# Changing a minibinder against an H-NS-like protein

The target is the DNA-binding protein H-NS-like C-terminal domain-containing protein from Burkholderiaceae.

Target sequence: MQTYRELLAARDRLERDIERAREEEIGLVIASIWQQMDEYGLTVEDLQRYRSKPLHRRRAVPKYRDPRSGATWSGRGRPPSWFDPRAERDFLILK

Starting binder sequence: SDDDDDEDDDLDIMIDMIIDIIAVDLKYRKAKRRYRRLLAEGADGEAIARAKRRMRRKARRLDRLMRRYREFRAQ

Co-folded model of the target and the binder:
Amino acid sequence: MQTYRELLAARDRLERDIERAREEEIGLVIASIWQQMDEYGLTVEDLQRYRSKPLHRRRAVPKYRDPRSGATWSGRGRPPSWFDPRAERDFLILK
Amino acid sequence: SDDDDDEDDDLDIMIDMIIDIIAVDLKYRKAKRRYRRLLAEGADGEAIARAKRRMRRKARRLDRLMRRYREFRAQ
Repeated sequence: MQTYRELLAARDRLERDIERAREEEIGLVIASIWQQMDEYGLTVEDLQRYRSKPLHRRRAVPKYRDPRSGATWSGRGRPPSWFDPRAERDFLILK
Repeated sequence: SDDDDDEDDDLDIMIDMIIDIIAVDLKYRKAKRRYRRLLAEGADGEAIARAKRRMRRKARRLDRLMRRYREFRAQ
């Protein structure tokens, strides 16, 4: 049976290990976020601009619309399947 | 198509999650620096304990946000 002081030391070591493991997980998630932003063409400036708007207006401003379905796309990130860059003008939303 | 509409909604959800994670990560880092500074200064034990609790509270919030983000990515 371990002494009281030995148990306290073990708890302190475990707490430090948990903190280290959490910070490693945070780093992995942050790296995954950067990968996702790159896939969608998002920049830090885009996020800062998005953050300054009301929540219900956080959606990226649509730039293109599929005339058949009515779906929209901001022009950022991975293009939707209905978007054809060779016919870009056919999808532009004119405001 | 319905798939294209789902992708737009997913982008909005992803952006919201990213903003929340970044904001809470910054608050966590700020709380961690305060805790470490109080330790280094030999501050009052209660002040150190409060700073440690605040840091742990931000860490737990970050854990929850990261879990939701990973679940979203796995769909």

All structures and effects on binding described here are computer predictions, not laboratory measurements.

## Round 1: Leu62Phe

Leu62, in the binder's second helix, rests against target Ile26. What happens when an aromatic ring takes its place?

Result: The change is predicted to destabilize the complex, so the starting design remains the parent sequence, the one on which changes are made. No reliable binding arrangement emerges, perhaps because the ring fits poorly beside Ile26.

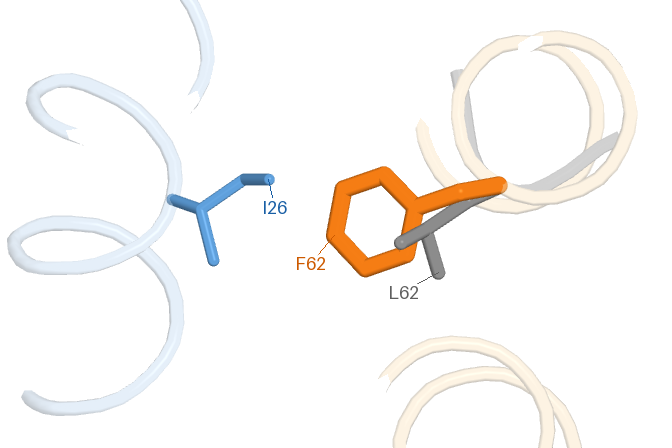
Leu62Phe beside target Ile26, with the old side chain gray, the new one orange and the target residue blue. Dashes in these pictures mark polar contacts in a single prediction; the text goes by what most predictions agree on, which may be fewer bonds.

## Round 2: Leu11Val + Asp16Pro + Leu62Ile + Met66Lys

In the binder's first helix, Leu11 touches target Tyr40 and Asp16 forms a salt bridge with target Arg58. In the second, Leu62 meets target Ile26, and Met66 meets target Ile26 and Val29. How do these four changes fare?

Result: They are predicted to destabilize the complex and are dropped. The binder's placement is uncertain. Proline may disrupt the helix, and lysine may bring charge onto a nonpolar surface, but neither is tested alone.

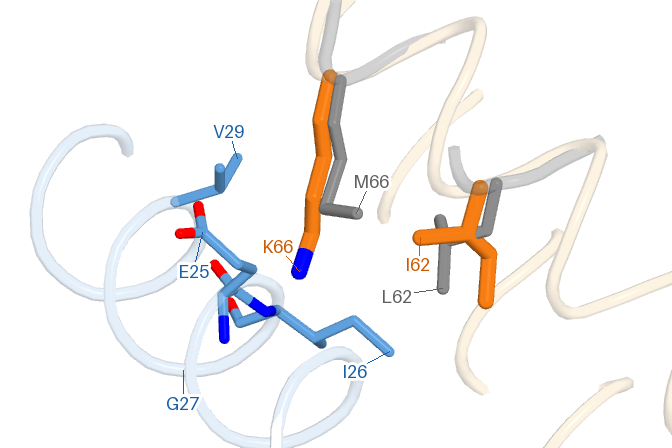
Met66Lys and Leu62Ile, overlaid on the earlier pose, with target Glu25, Ile26, Gly27 and Val29.

## Round 3: Ile18Leu

Ile18, in the binder's first helix, contacts target Ile33. Does moving one methyl branch matter?

Result: Leucine is predicted to destabilize the complex, so Ile18 stays. The variant cannot be placed with confidence, which suggests that shape matters here as well as hydrophobicity.

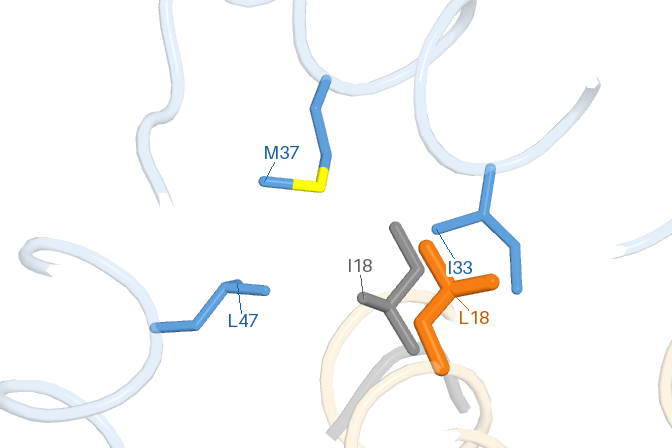
Ile18Leu with target Ile33, Met37 and Leu47.

## Round 4: Tyr69Trp

Tyr69, in the binder's second helix, lies against target Val29 and Ile33. What does a larger ring system do?

Result: Tryptophan is predicted to stabilize the complex greatly and enters the parent sequence. It keeps both contacts, reaches target Gln36 and hydrogen-bonds to target Ser32, so its broad surface and polar NH probably suit this mixed patch.

The binder also shifts: its Ile18, Ile21 and Met66 gain contacts with target Leu47, Val29 and Glu25, respectively. Binder Asp20 loses its salt bridge to target Arg51, and binder Asp63 loses its packing against target Arg22.

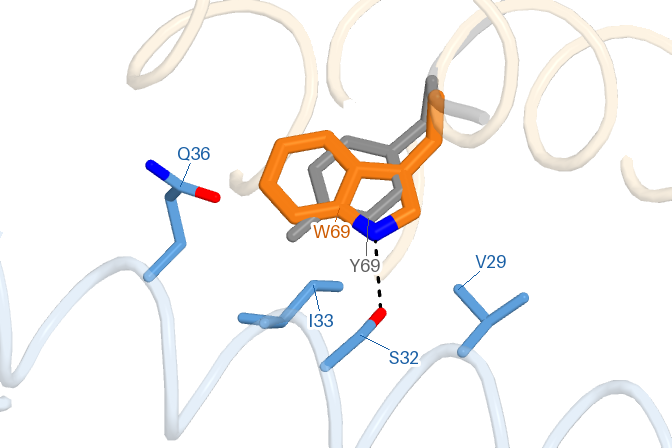
Tyr69Trp, with the old binder overlaid on the new pose, beside target Val29, Ser32, Ile33 and Gln36.

## Round 5: Asp10Glu + Leu11Ala + Ile15Val + Lys32Met

Along the binder's first helix, Asp10 has no steady partner, Leu11 touches target Tyr40, Ile15 touches target Leu42 and Tyr50, and Lys32 pairs with target Glu23. What follows from changing all four?

Result: The set is predicted to destabilize the complex and is discarded. Ala11 only grazes Tyr40, Val15 keeps only Tyr50, and Met32 touches Glu23 without a salt bridge. These losses probably outweigh a new contact between binder Ile19 and target Leu47.

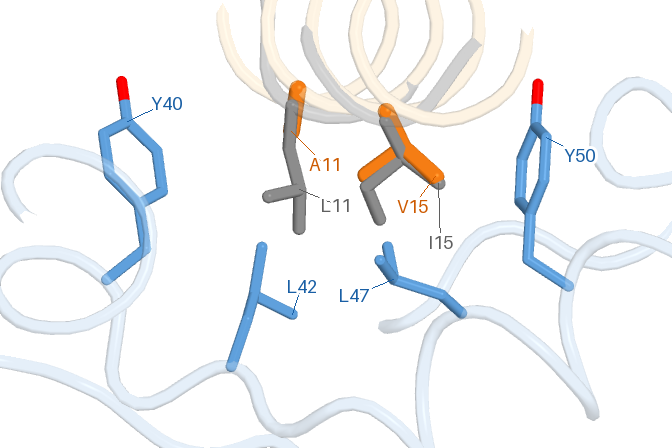
Ile15Val and Leu11Ala, overlaid in the new pose, with target Tyr40, Leu42, Leu47 and Tyr50.

## Round 6: Leu62Trp

Binder Leu62 still sits against target Ile26. How does tryptophan fare here?

Result: It is predicted to destabilize the complex strongly, and Leu62 stays. Trp62 touches target Arg22 as well as Ile26, but binder Asp16 and Ile19 lose interactions with target Tyr50, and binder Ile18 loses target Leu47. As with phenylalanine, bulk here may disturb how the whole binder sits.

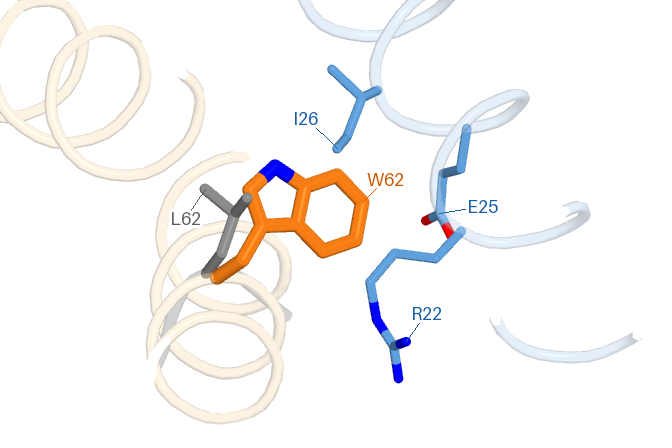
Leu62Trp with target Arg22, Glu25 and Ile26.

## Round 7: Met14Arg + Asp25Lys + Lys32Glu + Arg56Glu

In the binder's first helix, Met14 contacts target Gln36 and Tyr40, Asp25 brushes target Ile26, and Lys32 pairs with target Glu23. Arg56, in the second, pairs with target Glu15. What does rearranging the charges do?

Result: The changes are predicted to destabilize the complex severely, and none is kept. No dependable pose is found. Facing two target glutamates with acids plausibly turns attraction into repulsion, though the other changes may contribute.

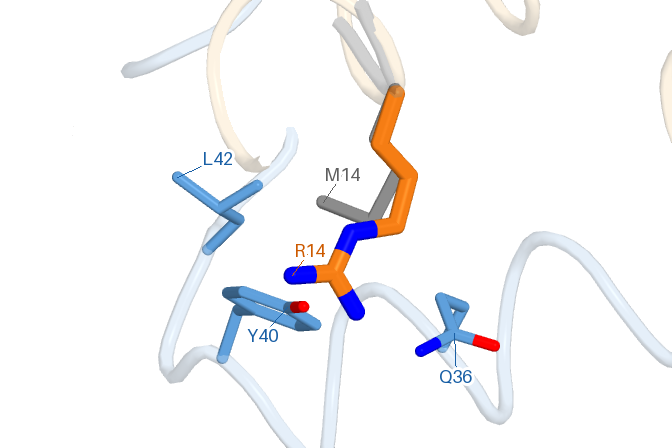
Met14Arg, overlaid on the earlier pose, with target Gln36, Tyr40 and Leu42.

## Round 8: Met14Tyr

Binder Met14 lies against target Gln36 and Tyr40. What if tyrosine replaces it?

Result: This is predicted to destabilize the complex greatly, so methionine remains. Tyr14 keeps both partners and hydrogen-bonds to Gln36, while binder Lys32 gains packing against target Glu23. However, binder Leu11, Ile15 and Asp16 lose interactions with target Tyr40, Leu42 and Tyr50, respectively. The rigid ring may displace neighbors that flexible methionine accommodates.

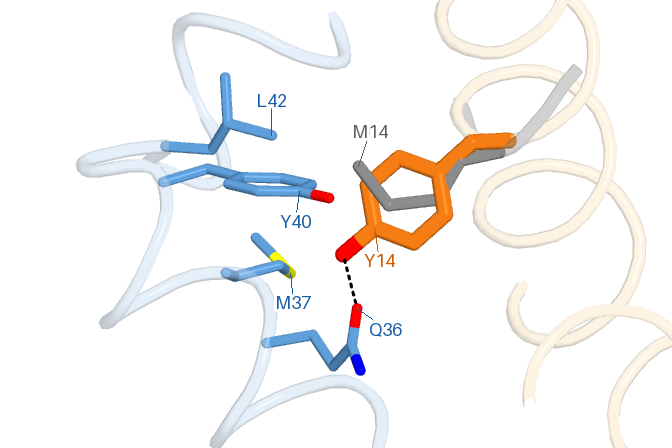
Met14Tyr, overlaid in the new pose, with target Gln36, Met37, Tyr40 and Leu42.

## Round 9: Arg70Tyr

Arg70, in the binder's second helix, forms a salt bridge with target Glu25. What happens with an uncharged ring there?

Result: Predicted stability is about the same, and the parent sequence keeps arginine. Tyr70 hydrogen-bonds to Glu25 and leans on both it and target Val29. Either these contacts compensate, or the salt bridge contributes little.

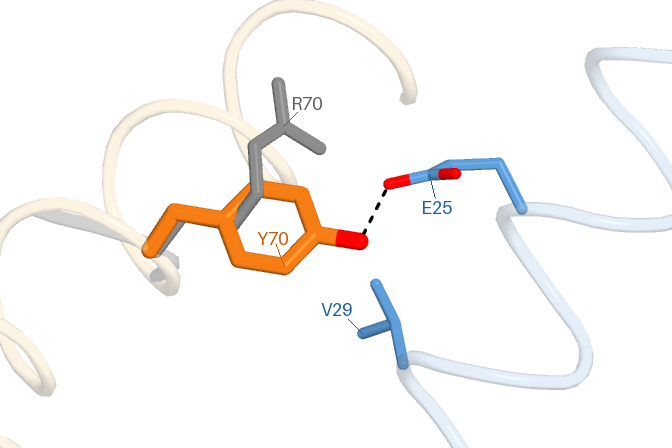
Arg70Tyr, overlaid in the new pose, with target Glu25 and Val29.

## Round 10: Ile22Leu

Ile22, in the binder's first helix, only just reaches target Leu47. Does its isomer behave differently?

Result: Leucine is predicted to stabilize the complex and joins the parent sequence. It lightly touches target Ile30 and Leu47, while binder Ile19 gains contact with Leu47 and binder Asp20 regains its salt bridge to target Arg51. The benefit may therefore be indirect.

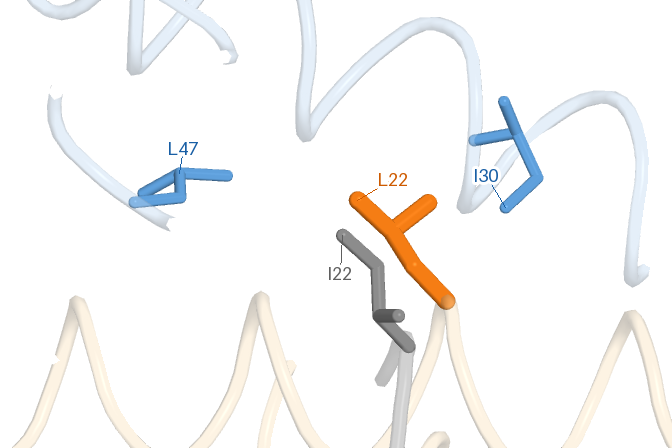
Ile22Leu with target Ile30 and Leu47.

## Round 11: Asp25His

Binder Asp25 skims target Ile26 and Ile30. What does histidine do beside these nonpolar residues?

Result: The complex is predicted to be about as stable as before, so Asp25 stays. His25 makes fuller contact with Ile26, apparently too little to matter.

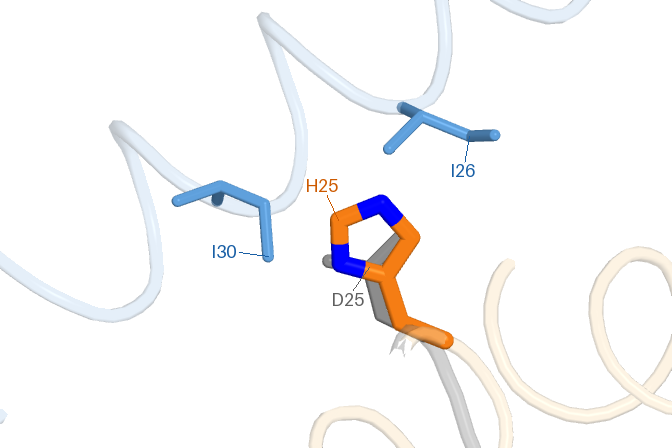
Asp25His with target Ile26 and Ile30.

## Round 12: Asp10Arg + Asp12His + Asp25Leu + Arg73Met

In the binder's first helix, Asp10 has no steady partner, Asp12 rests on target Tyr50, and Asp25 skims target Ile26 and Ile30. Arg73, in the second, hydrogen-bonds to target Gln36. How does this combination fare?

Result: It is predicted to stabilize the complex, and all four changes are carried forward. Arg10 finds no lasting partner and His12 only grazes Tyr50, but Leu25 settles against both isoleucines and Met73 against Gln36. Binder Arg29 gains a salt bridge to target Glu23, binder Trp69 adds packing against target Ser32, and binder Ile18 loses target Met37. Covering the isoleucines with leucine is a plausible explanation, though no single change can take the credit.

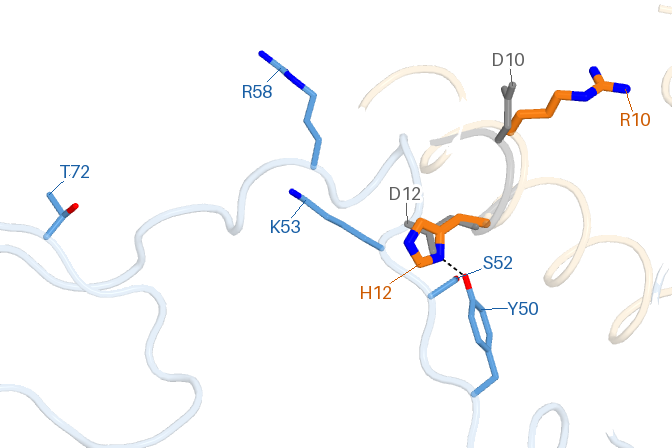
Asp12His and Asp10Arg with target Tyr50, Ser52, Lys53, Arg58 and Thr72.

## Round 13: Met66Glu

Binder Met66 spans target Glu25, Ile26 and Val29. What does an acid of similar length do?

Result: Glutamate is predicted to destabilize the complex and is not kept. It still touches Val29, but loses Ile26 and sits close to Glu25, where the like charges probably repel.

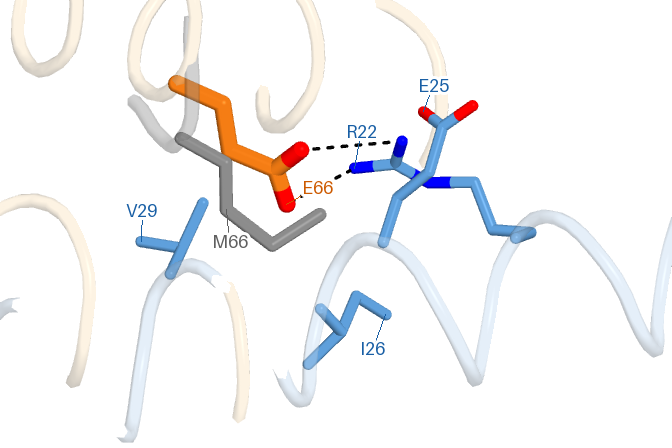
Met66Glu with target Arg22, Glu25, Ile26 and Val29.

## Round 14: Leu11Met + Asp16Asn + Leu62Phe + Met73Phe

Binder Leu11, Leu62 and Met73 contact target Tyr40, Ile26 and Gln36, respectively, while binder Asp16 brushes target Tyr50. What comes of replacing them together?

Result: The variant is predicted to destabilize the complex, leaving the parent sequence in place. Met11 and Phe73 keep their partners, and Asn16 has no steady one. Phe62 adds target Arg22, while binder Met66 loses Ile26. Crowding at position 62 would fit earlier rounds, but is not isolated here.

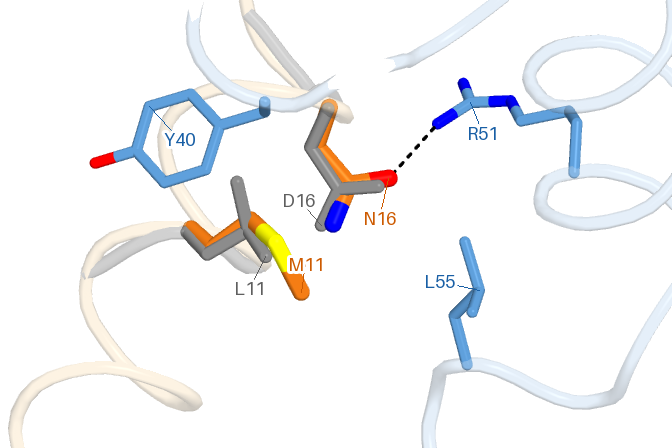
Asp16Asn and Leu11Met, overlaid in the new pose, with target Tyr40, Arg51 and Leu55.

## Round 15: Glu7Asp + Ile18Leu + Leu25Asp + Met66Leu

In the binder, first-helix Glu7 has no steady partner, Ile18 meets target Ile33, Leu25 covers target Ile26 and Ile30, and Met66 spans target Glu25, Ile26 and Val29. What do three conservative changes and a return to aspartate do?

Result: Together they are predicted to destabilize the complex strongly and are rejected. Without a trustworthy pose, contacts cannot explain why, although Ile18Leu is a suspect given round 3.

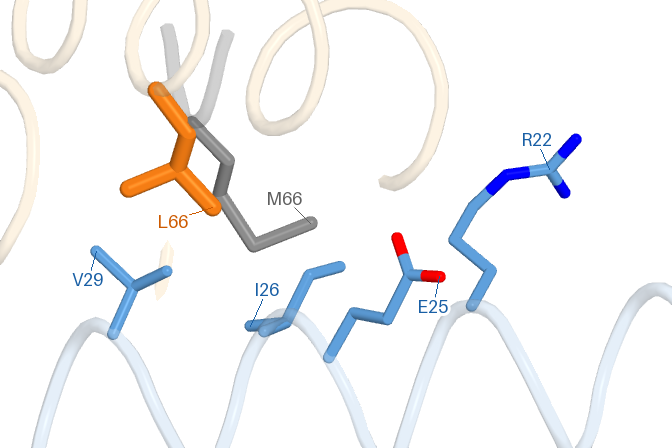
Met66Leu with target Arg22, Glu25, Ile26 and Val29.

## Round 16: Arg70Lys

Binder Arg70 lies against target Glu25 and pairs with its charge. Does the kind of positive group matter?

Result: Predicted stability is essentially unchanged, and arginine stays. Lys70 preserves both the packing and the salt bridge, so it seems an equivalent substitute.

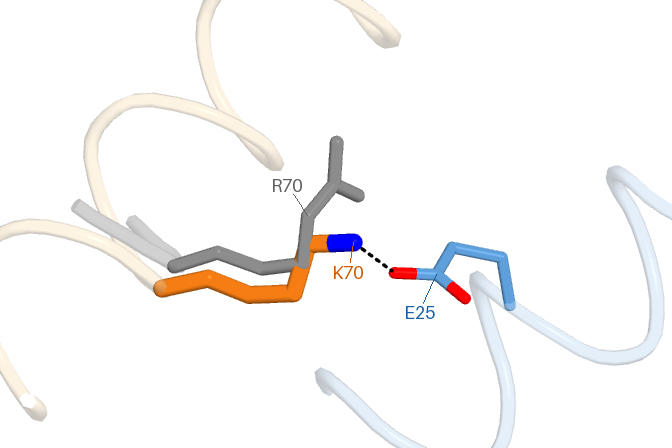
Arg70Lys with target Glu25.

## Round 17: Leu22Ile

Binder Leu22 lightly touches target Ile30 and Leu47. What happens on restoring isoleucine?

Result: The change is predicted to be roughly neutral, and Leu22 remains. Ile22 grazes only Leu47. The contacts do not explain the contrast with round 10; leucine's advantage may depend on the surrounding sequence.

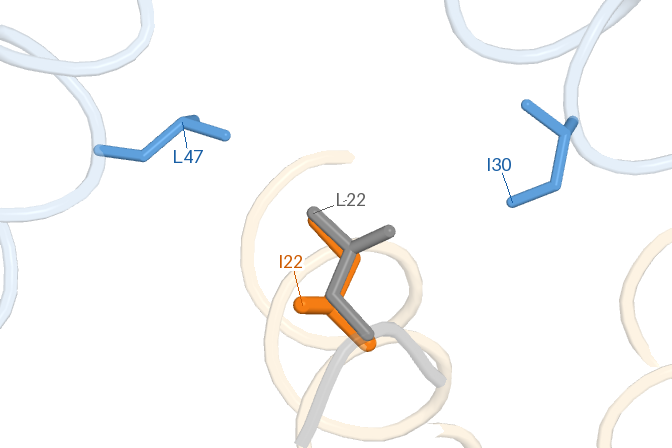
Leu22Ile with target Ile30 and Leu47.

## Round 18: Arg70Ala

Binder Arg70 still forms its salt bridge with target Glu25. What if the side chain shrinks to a methyl group?

Result: Alanine is predicted neither to stabilize nor to destabilize the complex appreciably, so the parent sequence stands. Ala70 makes no steady target contact, suggesting that this salt bridge is dispensable.

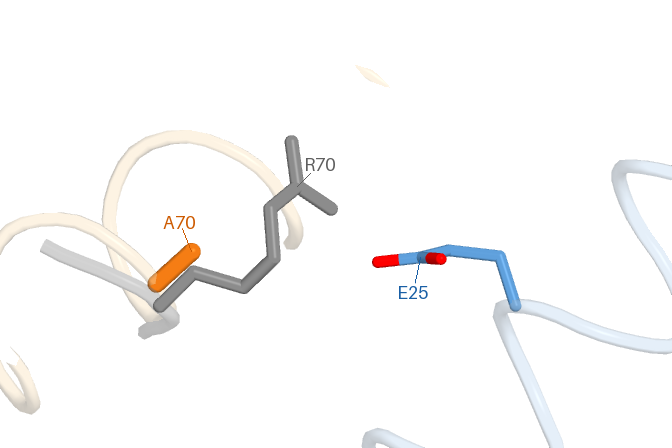
Arg70Ala with target Glu25.

## The final design and what the target wants

The best design comes from round 12 and carries Asp10Arg + Asp12His + Ile22Leu + Asp25Leu + Tyr69Trp + Arg73Met. Its interface is modelled with confidence, and its complex is predicted to be far more stable than the starting one.

Final binder sequence: SDDDDDEDDRLHIMIDMIIDILAVLLKYRKAKRRYRRLLAEGADGEAIARAKRRMRRKARRLDRLMRRWREFMAQ

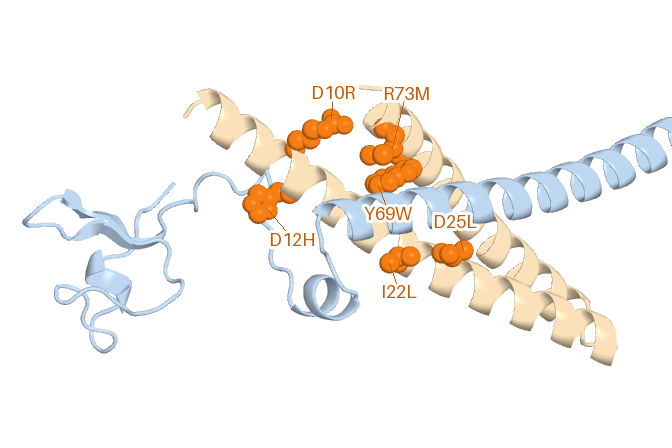
The final complex, with the target pale blue, the binder pale orange and side chains that differ from the start as orange spheres.

The predictions favor two binder helices that cover target Ile26, Val29, Ile30 and Ile33 with well-fitted nonpolar side chains. The clearest gain is tryptophan at binder position 69, which combines broad packing with a hydrogen bond to target Ser32. Binder Ile18, Leu62 and Met66 are preferred to the replacements tried, and Ile21 and Leu25 complete the patch. Binder Leu11, Met14 and Ile15 extend the nonpolar contact to target Tyr40, Leu42 and Tyr50.

Around this core, the favored design matches charges: binder Arg29 and Lys32 face target Glu23, binder Arg56 faces target Glu15, and binder Asp63 faces target Arg22, although none of these pairs is tested alone. Binder position 70 accepts arginine, lysine, tyrosine or alanine.

The predictions argue against aromatic bulk at binder position 62, tyrosine at 14, leucine at 18 and an acid at 66. Less certainly, because the evidence comes from combined changes, they also discourage shrinking positions 11 and 15 or reversing the charges at 32 and 56.